# Minibinder substitutions against a putative pterin-4-alpha-carbinolamine dehydratase

A helical lysine gave this site its character, packing against hydrophobic side chains of the starting binder while also pairing its charge with a binder aspartate. It belonged to the target, a putative pterin-4-alpha-carbinolamine dehydratase from Alphaproteobacteria. All structures and effects on binding described here came from computation, with nothing measured by experiment.

Target sequence: MTNNNSVKLKNIEIKKLVSHLNGWTLDQEYKAIIKSFVFKDFEEAFSWMISISSIAEEMNHHPEWKNVYNKVDVLLSTHDVLGLTKKDFLLAKLMDKEFEK

Starting minibinder, 78 residues: SLEEEMLETIRFLIQVLVKMILGRRAPEFEGAIQQVRRDRLAEGRERIRARGDENDKFDVIVDIYVKAKRELQALARQ

Computed backbone of the complex, before any changes:
């Protein structure tokens, strides 16, 4: 993942990208998107986290997240630009896709 | 360019899939993995050039990820 995916998105771009996501909440300052994933049990939650961690590492873009039993609370943002980038939205889409299986 | 960055993203995602699905068995399938990489990158190049909307381009990337995953899973079942 390279420089164009690390450019801070404008609010109009963010609104458009969020409108194509399912279940993600945009924060008031347009700096983060948030979603909770609920799994059958801890094993499924952790297995999903392992899959996402491999994706995040290759993207060099890591989520802020918390796991309690079968629930994973996710916040995506790009700290370097104090906002959201294309990486946040691509990772969100991949998180959703991995959850759907 | 944006196109090149998106194709590089596809390349990275296929690398992730190889690690996740095949792991230490990946050398057993080197030729087949290279074919998956070539096919999915060729598809990506064509479909990303045809799209004008950035969300459509992201949807192409995700669709290609799914196709590559399916192909690599089929290899793992051997």
């Amino acid at each position: 993942m390279t420089n164009n995916n690390s450019v801070k998105l404008k609010n109009i771009e963010i609104k458009k990208l969020v409108s194509h996501l399912n279940g993600w909440t945009l924060d008031q300052e347009y700096k983060a998107i948030i979603k909770s994933f609920v799994f059958k049990d801890f094993e499924e939650a952790f297995s999903w986290m392992i899959s996402i961690s491999s994706i995040a590492e290759e993207m060099n873009h890591h989520p802020e997240w918390k796991n309690v039993y079968n629930k994973v609370d996710v916040l995506l943002s790009t700290h370097d630009v104090l906002g959201l980038t294309k990486k946040d939205f691509l990772l969100a889409k991949l998180m959703d896709k991995e959850f759907e299986k | 360019s944006l196109e090149e960055e998106m194709l590089e993203t596809i390349r990275f995602l296929i690398q992730v899939l190889v690690k996740m699905i095949l792991g230490r068995r990946a050398p057993e399938f080197e030729g087949a993995i290279q074919q998956v990489r070539r096919d999915r990158l060729a598809e990506g190049r064509e479909r990303i050039r045809a799209r004008g909307d950035e969300n459509d381009k992201f949807d192409v990337i995700v669709d290609i990820y799914v196709k590559a995953k399916r192909e690599l899973q089929a290899l793992a079942r051997q």

The binder met a mostly helical surface with its helices 1 and 3 and the loop leading into helix 3. Helix 3 lay against that lysine, target Lys93. Each mutant carried one substitution in the binder and was compared with the reference, meaning the best design up to that point.

## The binder's loop and helix 1

The first mutant changed aspartate 53 to threonine, in the loop, where the aspartate formed a salt bridge with target Lys16. Predicted affinity stayed about the same, and the starting design remained the reference. Thr53 only grazed the lysine, which suggested that the bridge had been worth little, as is common for charge pairs exposed to water.

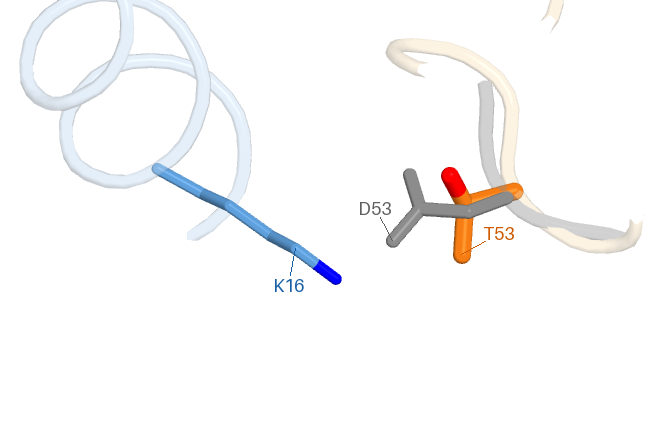
Aspartate 53 to threonine beside target Lys16, with the old side chain in gray, the new one in orange and the target residue in blue. In every panel, a dashed line is a polar contact in that particular model; the text goes by what most predictions agree on, which may be fewer bonds.

In helix 1, a salt bridge joined binder Lys19 to target Glu58. Changing lysine 19 to isoleucine decreased predicted affinity, so the lysine stayed. The mutant could not be placed reliably on the target, leaving its contacts unknown. A short, branched hydrocarbon cannot pair with a glutamate, and losing that attraction was a plausible cause.

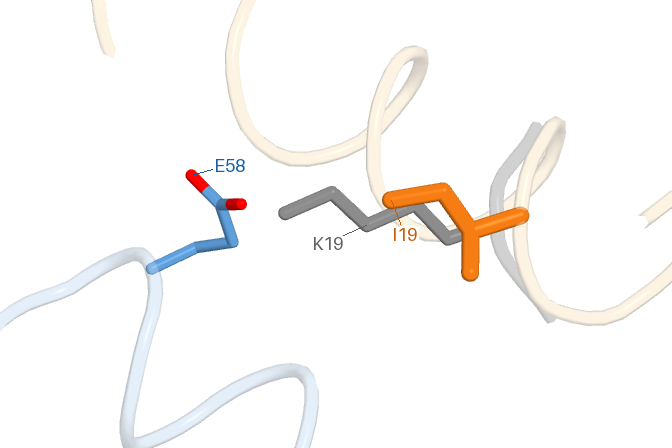
Lysine 19 to isoleucine, shown with target Glu58.

The substitution of leucine 2 to tyrosine came at the start of helix 1, where the leucine brushed target Asn4 and Lys86. It made no appreciable difference to predicted affinity and was not kept. Tyr2 retained only a faint contact with target Lys86, while binder Asn55 gained a hydrogen bond to the backbone of target Lys16. The ring apparently found little extra surface to cover.

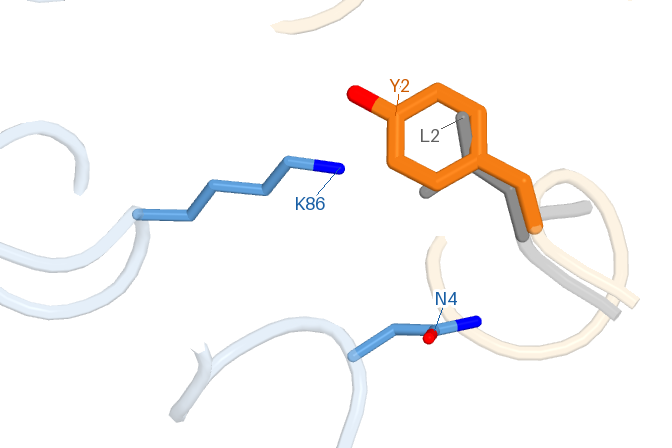
Leucine 2 to tyrosine, with target Asn4 and Lys86.

## The start of helix 3 and the adjoining loop

Binder Phe58, in helix 3, rested against target Leu17, Lys86 and Lys93. With the change of phenylalanine 58 to leucine, predicted affinity increased, and this mutant became the reference. Leu58 packed against target Lys93 alone, so added contact did not explain the gain. The smaller side chain may have fitted more easily between the helices while remaining hydrophobic enough to suit the lysine's hydrocarbon stem.

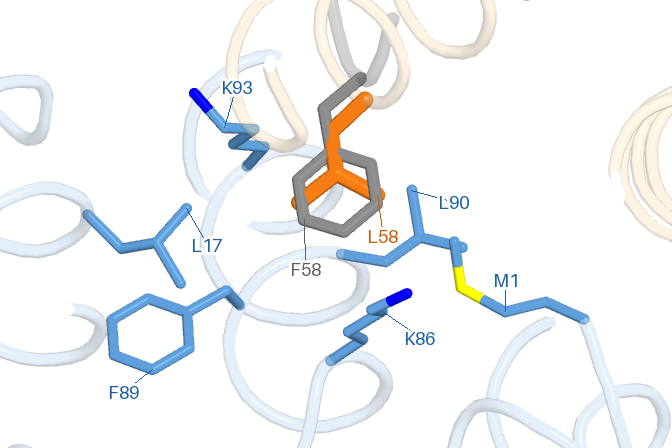
Phenylalanine 58 to leucine among target Met1, Leu17, Lys86, Phe89, Leu90 and Lys93.

The next mutant took leucine 58 to arginine, replacing the side chain that now lay against target Lys93. Predicted affinity decreased sharply, and the leucine was retained. No dependable model of the complex emerged. A likely difficulty was the arrival of a long, positively charged side chain near target lysines and hydrophobic residues.

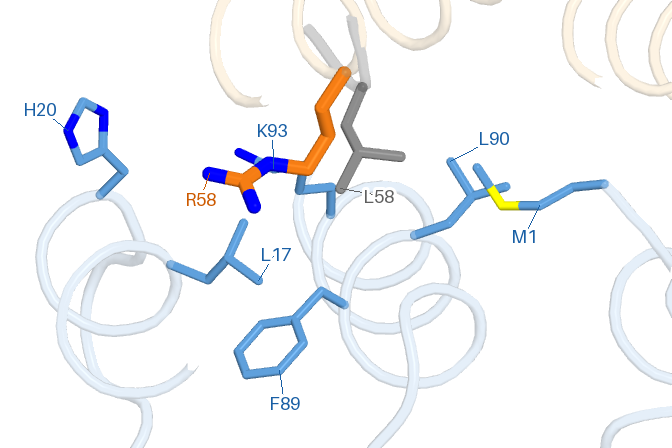
Leucine 58 to arginine, laid onto the reference's pose, with target Met1, Leu17, His20, Phe89, Leu90 and Lys93.

Back in the loop, aspartate 53 to tryptophan replaced the salt-bridge partner of target Lys16. The result was a decrease in predicted affinity, and the reference stood. Trp53 found no lasting contact with the target, and binder Asn55 lost both its packing against target Leu17 and its hydrogen bond to target Lys93. Since threonine had given up the same bridge without penalty, the bulky ring probably did its harm by unsettling the nearby start of helix 3.

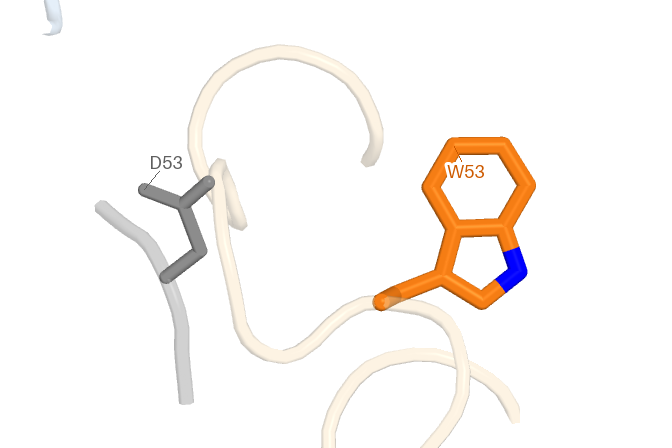
Aspartate 53 to tryptophan, with the earlier binder laid onto the new pose and no target residue near enough to draw.

## Helix 1 at the target's amino terminus

Binder Glu5 leaned on target Asn4 before the change of glutamate 5 to glycine. Predicted affinity was essentially unchanged, and the glutamate stayed. Gly5 made no consistent contact with the target. Removing the whole side chain at no evident cost implied that this contact contributed little.

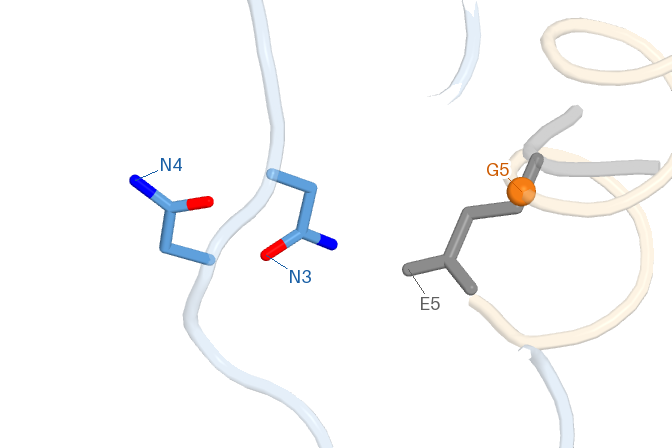
Glutamate 5 to glycine near target Asn3 and Asn4.

One turn along the helix, threonine 9 to valine altered a residue that packed against target Met1. Predicted affinity held level, so the reference did not change. Val9 made only glancing contact with target Leu90. Valine resembles threonine in shape, with a methyl group in place of the hydroxyl, and it seemed to bury too little surface to profit from being more hydrophobic.

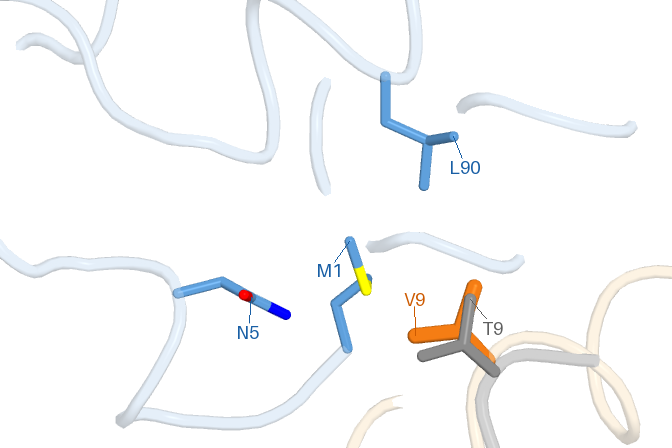
Threonine 9 to valine, with target Met1, Asn5 and Leu90.

## Helix 3 along target Lys93 and Lys97

The substitution of leucine 58 to proline again replaced the leucine that rested on target Lys93. A large decrease in predicted affinity followed, and the mutant was set aside. Its binding arrangement was too uncertain for contacts to be read. Proline lacks the backbone amide hydrogen used in helical hydrogen bonds, so it may have distorted helix 3 as well as removing the leucine's packing.

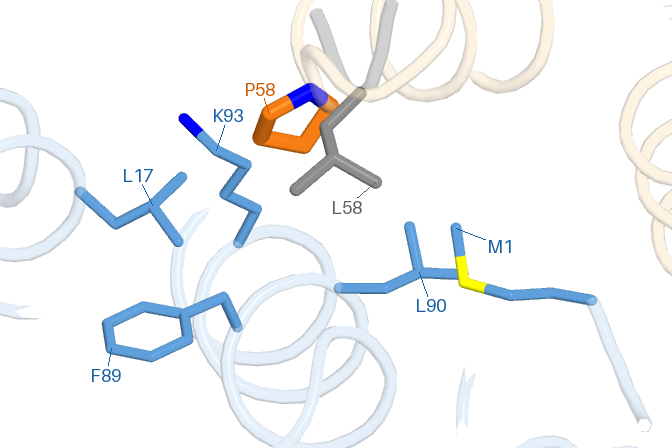
Leucine 58 to proline, laid onto the reference's pose, with target Met1, Leu17, Phe89, Leu90 and Lys93.

The neighboring binder residue, Asp59, formed a salt bridge with target Lys93. Changing aspartate 59 to glycine left predicted affinity about where it had been, and the aspartate was kept. Gly59 scarcely reached the lysine, and contacts shifted across the interface. Binder Glu8, Lys19 and Asp56 gained packing against target Thr2, Glu58 and His20, respectively. Meanwhile, binder Leu13 and Val16 lost their respective packing against target Leu94 and Ser54, and binder Asp53 lost its bridge to target Lys16. These gains and losses may have roughly cancelled.

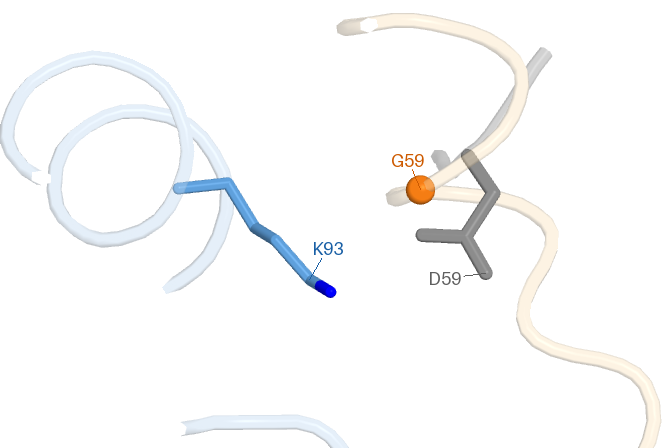
Aspartate 59 to glycine opposite target Lys93.

Farther along helix 3, valine 66 to tyrosine changed a residue that lay against target Lys97. Predicted affinity decreased, and the valine remained. Tyr66 still packed against that lysine and added a hydrogen bond to target Glu98. However, binder Leu13, Val16 and Asn55 lost their packing against target Leu94, Ser54 and Leu17, respectively. Making room for the ring probably shifted the binder, at a cost that the new hydrogen bond could not repay.

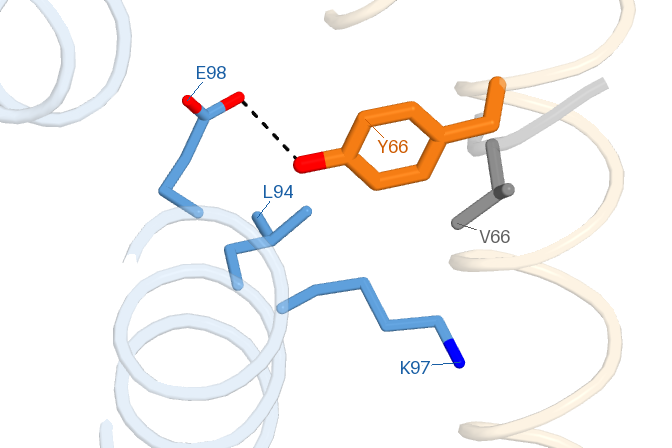
Valine 66 to tyrosine, with target Leu94, Lys97 and Glu98.

Another mutant changed aspartate 59 to alanine, returning to the salt-bridge partner of target Lys93. This substitution decreased predicted affinity and was not carried forward. Ala59 had no stable contact with the target, and binder Asn55 lost a hydrogen bond to target His20. The missing bridge could not be the whole explanation, because glycine had also removed it. The glycine mutant may have been rescued by its new contacts elsewhere, which the alanine mutant lacked.

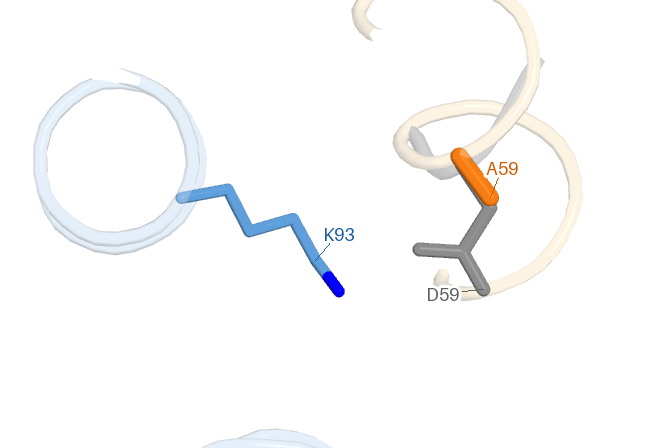
Aspartate 59 to alanine opposite target Lys93.

## Around target Glu58, Lys86 and Lys16

In helix 1, the ring of binder Phe12 lay against target Glu58. On changing phenylalanine 12 to alanine, predicted affinity increased greatly, and the mutant became the reference, carrying Leu58 with it. Ala12 still packed against the glutamate. The only new contact brought binder Lys69 near the like charge of target Lys101, so the contacts did not account for the improvement. Possibly the rigid ring had crowded the glutamate or hindered its access to water.

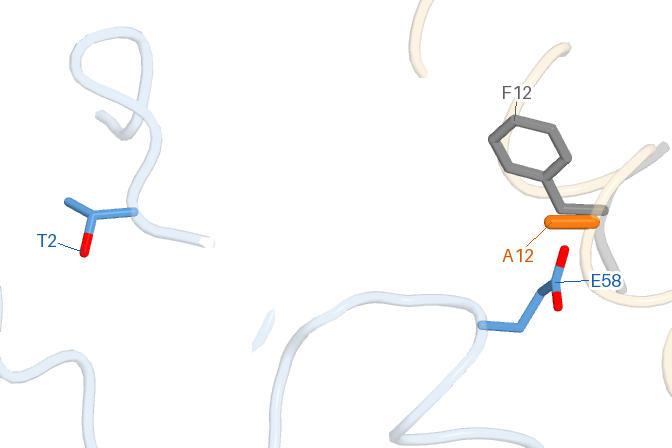
Phenylalanine 12 to alanine, with target Thr2 and Glu58.

At the start of helix 3, glutamate 54 to leucine replaced a residue that both packed against target Lys86 and formed a salt bridge with it. Predicted affinity increased, and Leu54 joined Ala12 and Leu58 in the reference. The new leucine kept the packing against the lysine and also reached target Leu17. Elsewhere, binder Leu2 settled against target Lys86, and binder Leu58 against target Phe89. Broader hydrophobic contact appeared to be worth more here than the charge pair.

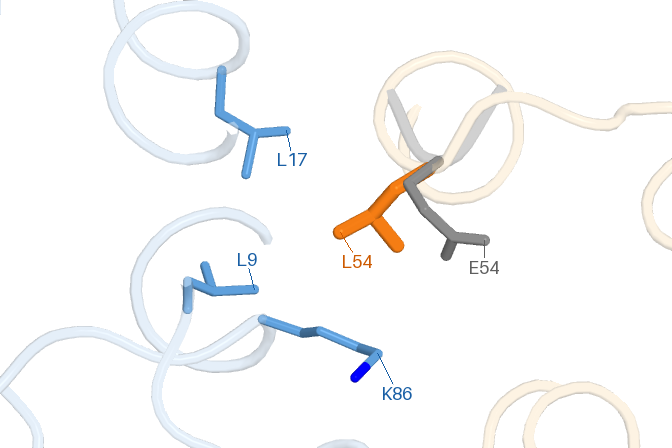
Glutamate 54 to leucine among target Leu9, Leu17 and Lys86.

The change of alanine 12 to methionine lengthened the small side chain that touched target Glu58. Predicted affinity hardly moved, and the alanine was retained. Met12 packed against the same glutamate. Its tolerance suggested that the trouble with phenylalanine had been more a matter of rigid shape than of size alone, since a flexible methionine can bend aside.

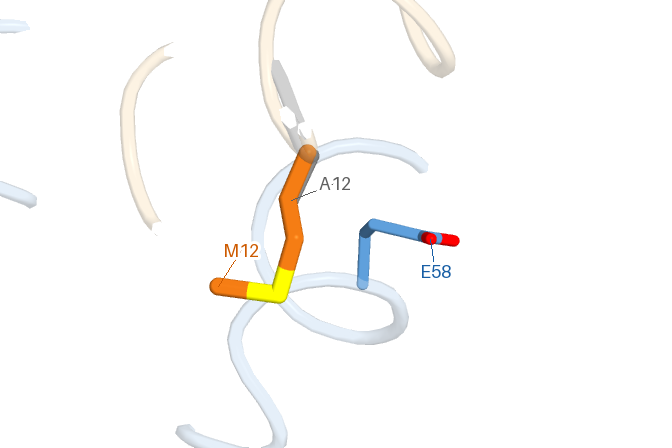
Alanine 12 to methionine beside target Glu58.

In the loop, aspartate 53 to glutamate extended the side chain bridged to target Lys16 while preserving its charge. No clear change in predicted affinity resulted, and the reference stood. Glu53 only skimmed the lysine. Together with the threonine and tryptophan mutants, this pointed to a position that could spare its salt bridge but did not readily accept a large ring.

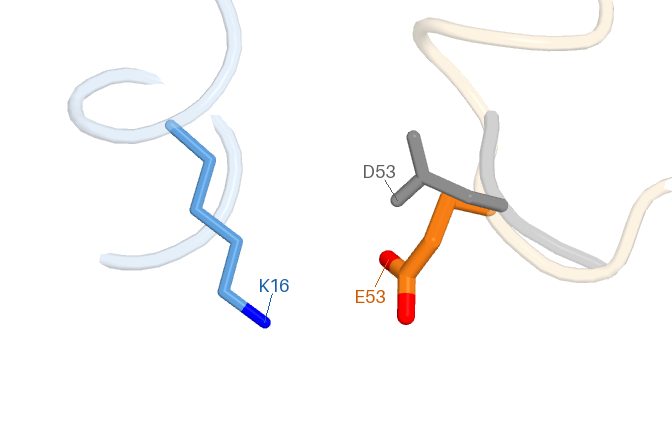
Aspartate 53 to glutamate beside target Lys16.

## The whole interface

The best design of the series combined phenylalanine 12 to alanine, glutamate 54 to leucine and phenylalanine 58 to leucine. Its predicted affinity was far higher than that of the starting design, and its interface was modelled with confidence.

Final sequence: SLEEEMLETIRALIQVLVKMILGRRAPEFEGAIQQVRRDRLAEGRERIRARGDLNDKLDVIVDIYVKAKRELQALARQ

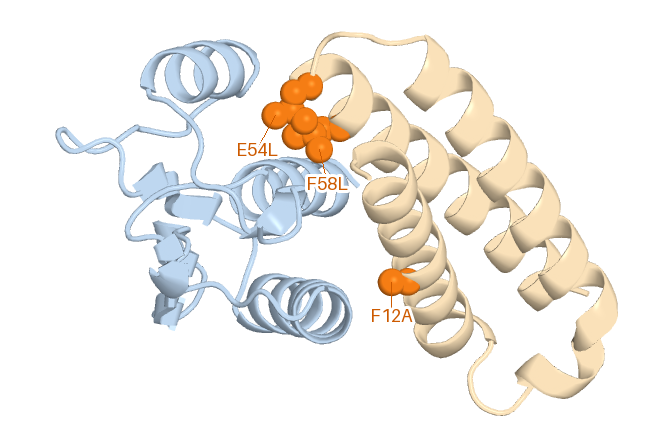
The final complex, with the target in pale blue, the binder in pale orange and the side chains that differ from the start as orange spheres.

The predictions favored a binder with a largely aliphatic face spread over two helices. On helix 1, Leu13, Val16 and Met20 together covered target Ser51, Ser54, Ile55, Glu58 and Leu94. On helix 3, Ile61, Val62 and Tyr65 covered target Ile55, Leu90, Lys93, Leu94 and Lys97. Binder Asn55 hydrogen bonded to target His20 and Lys93, while target Glu98 took a hydrogen bond from binder Tyr65 and a salt bridge from binder Lys69. None of these binder positions was varied, so their importance was inferred from the modelled contacts alone.

Among the binder positions that were varied, the predictions favored leucine at 54 and 58, against target Leu17, Phe89 and the neighboring lysines. They preferred a small or flexible side chain at 12, and valine over tyrosine at 66. Lysine was the better choice at 19, although its salt bridge was not among the final contacts. Aspartate suited 59, opposite target Lys93, where glycine was tolerated but alanine was not. Positions 2, 5 and 9 were indifferent to the substitutions tried, and 53 accepted aspartate, threonine or glutamate. The predictions argued against aromatic bulk at binder positions 12, 53, 58 and 66, and strongly against arginine or proline at 58.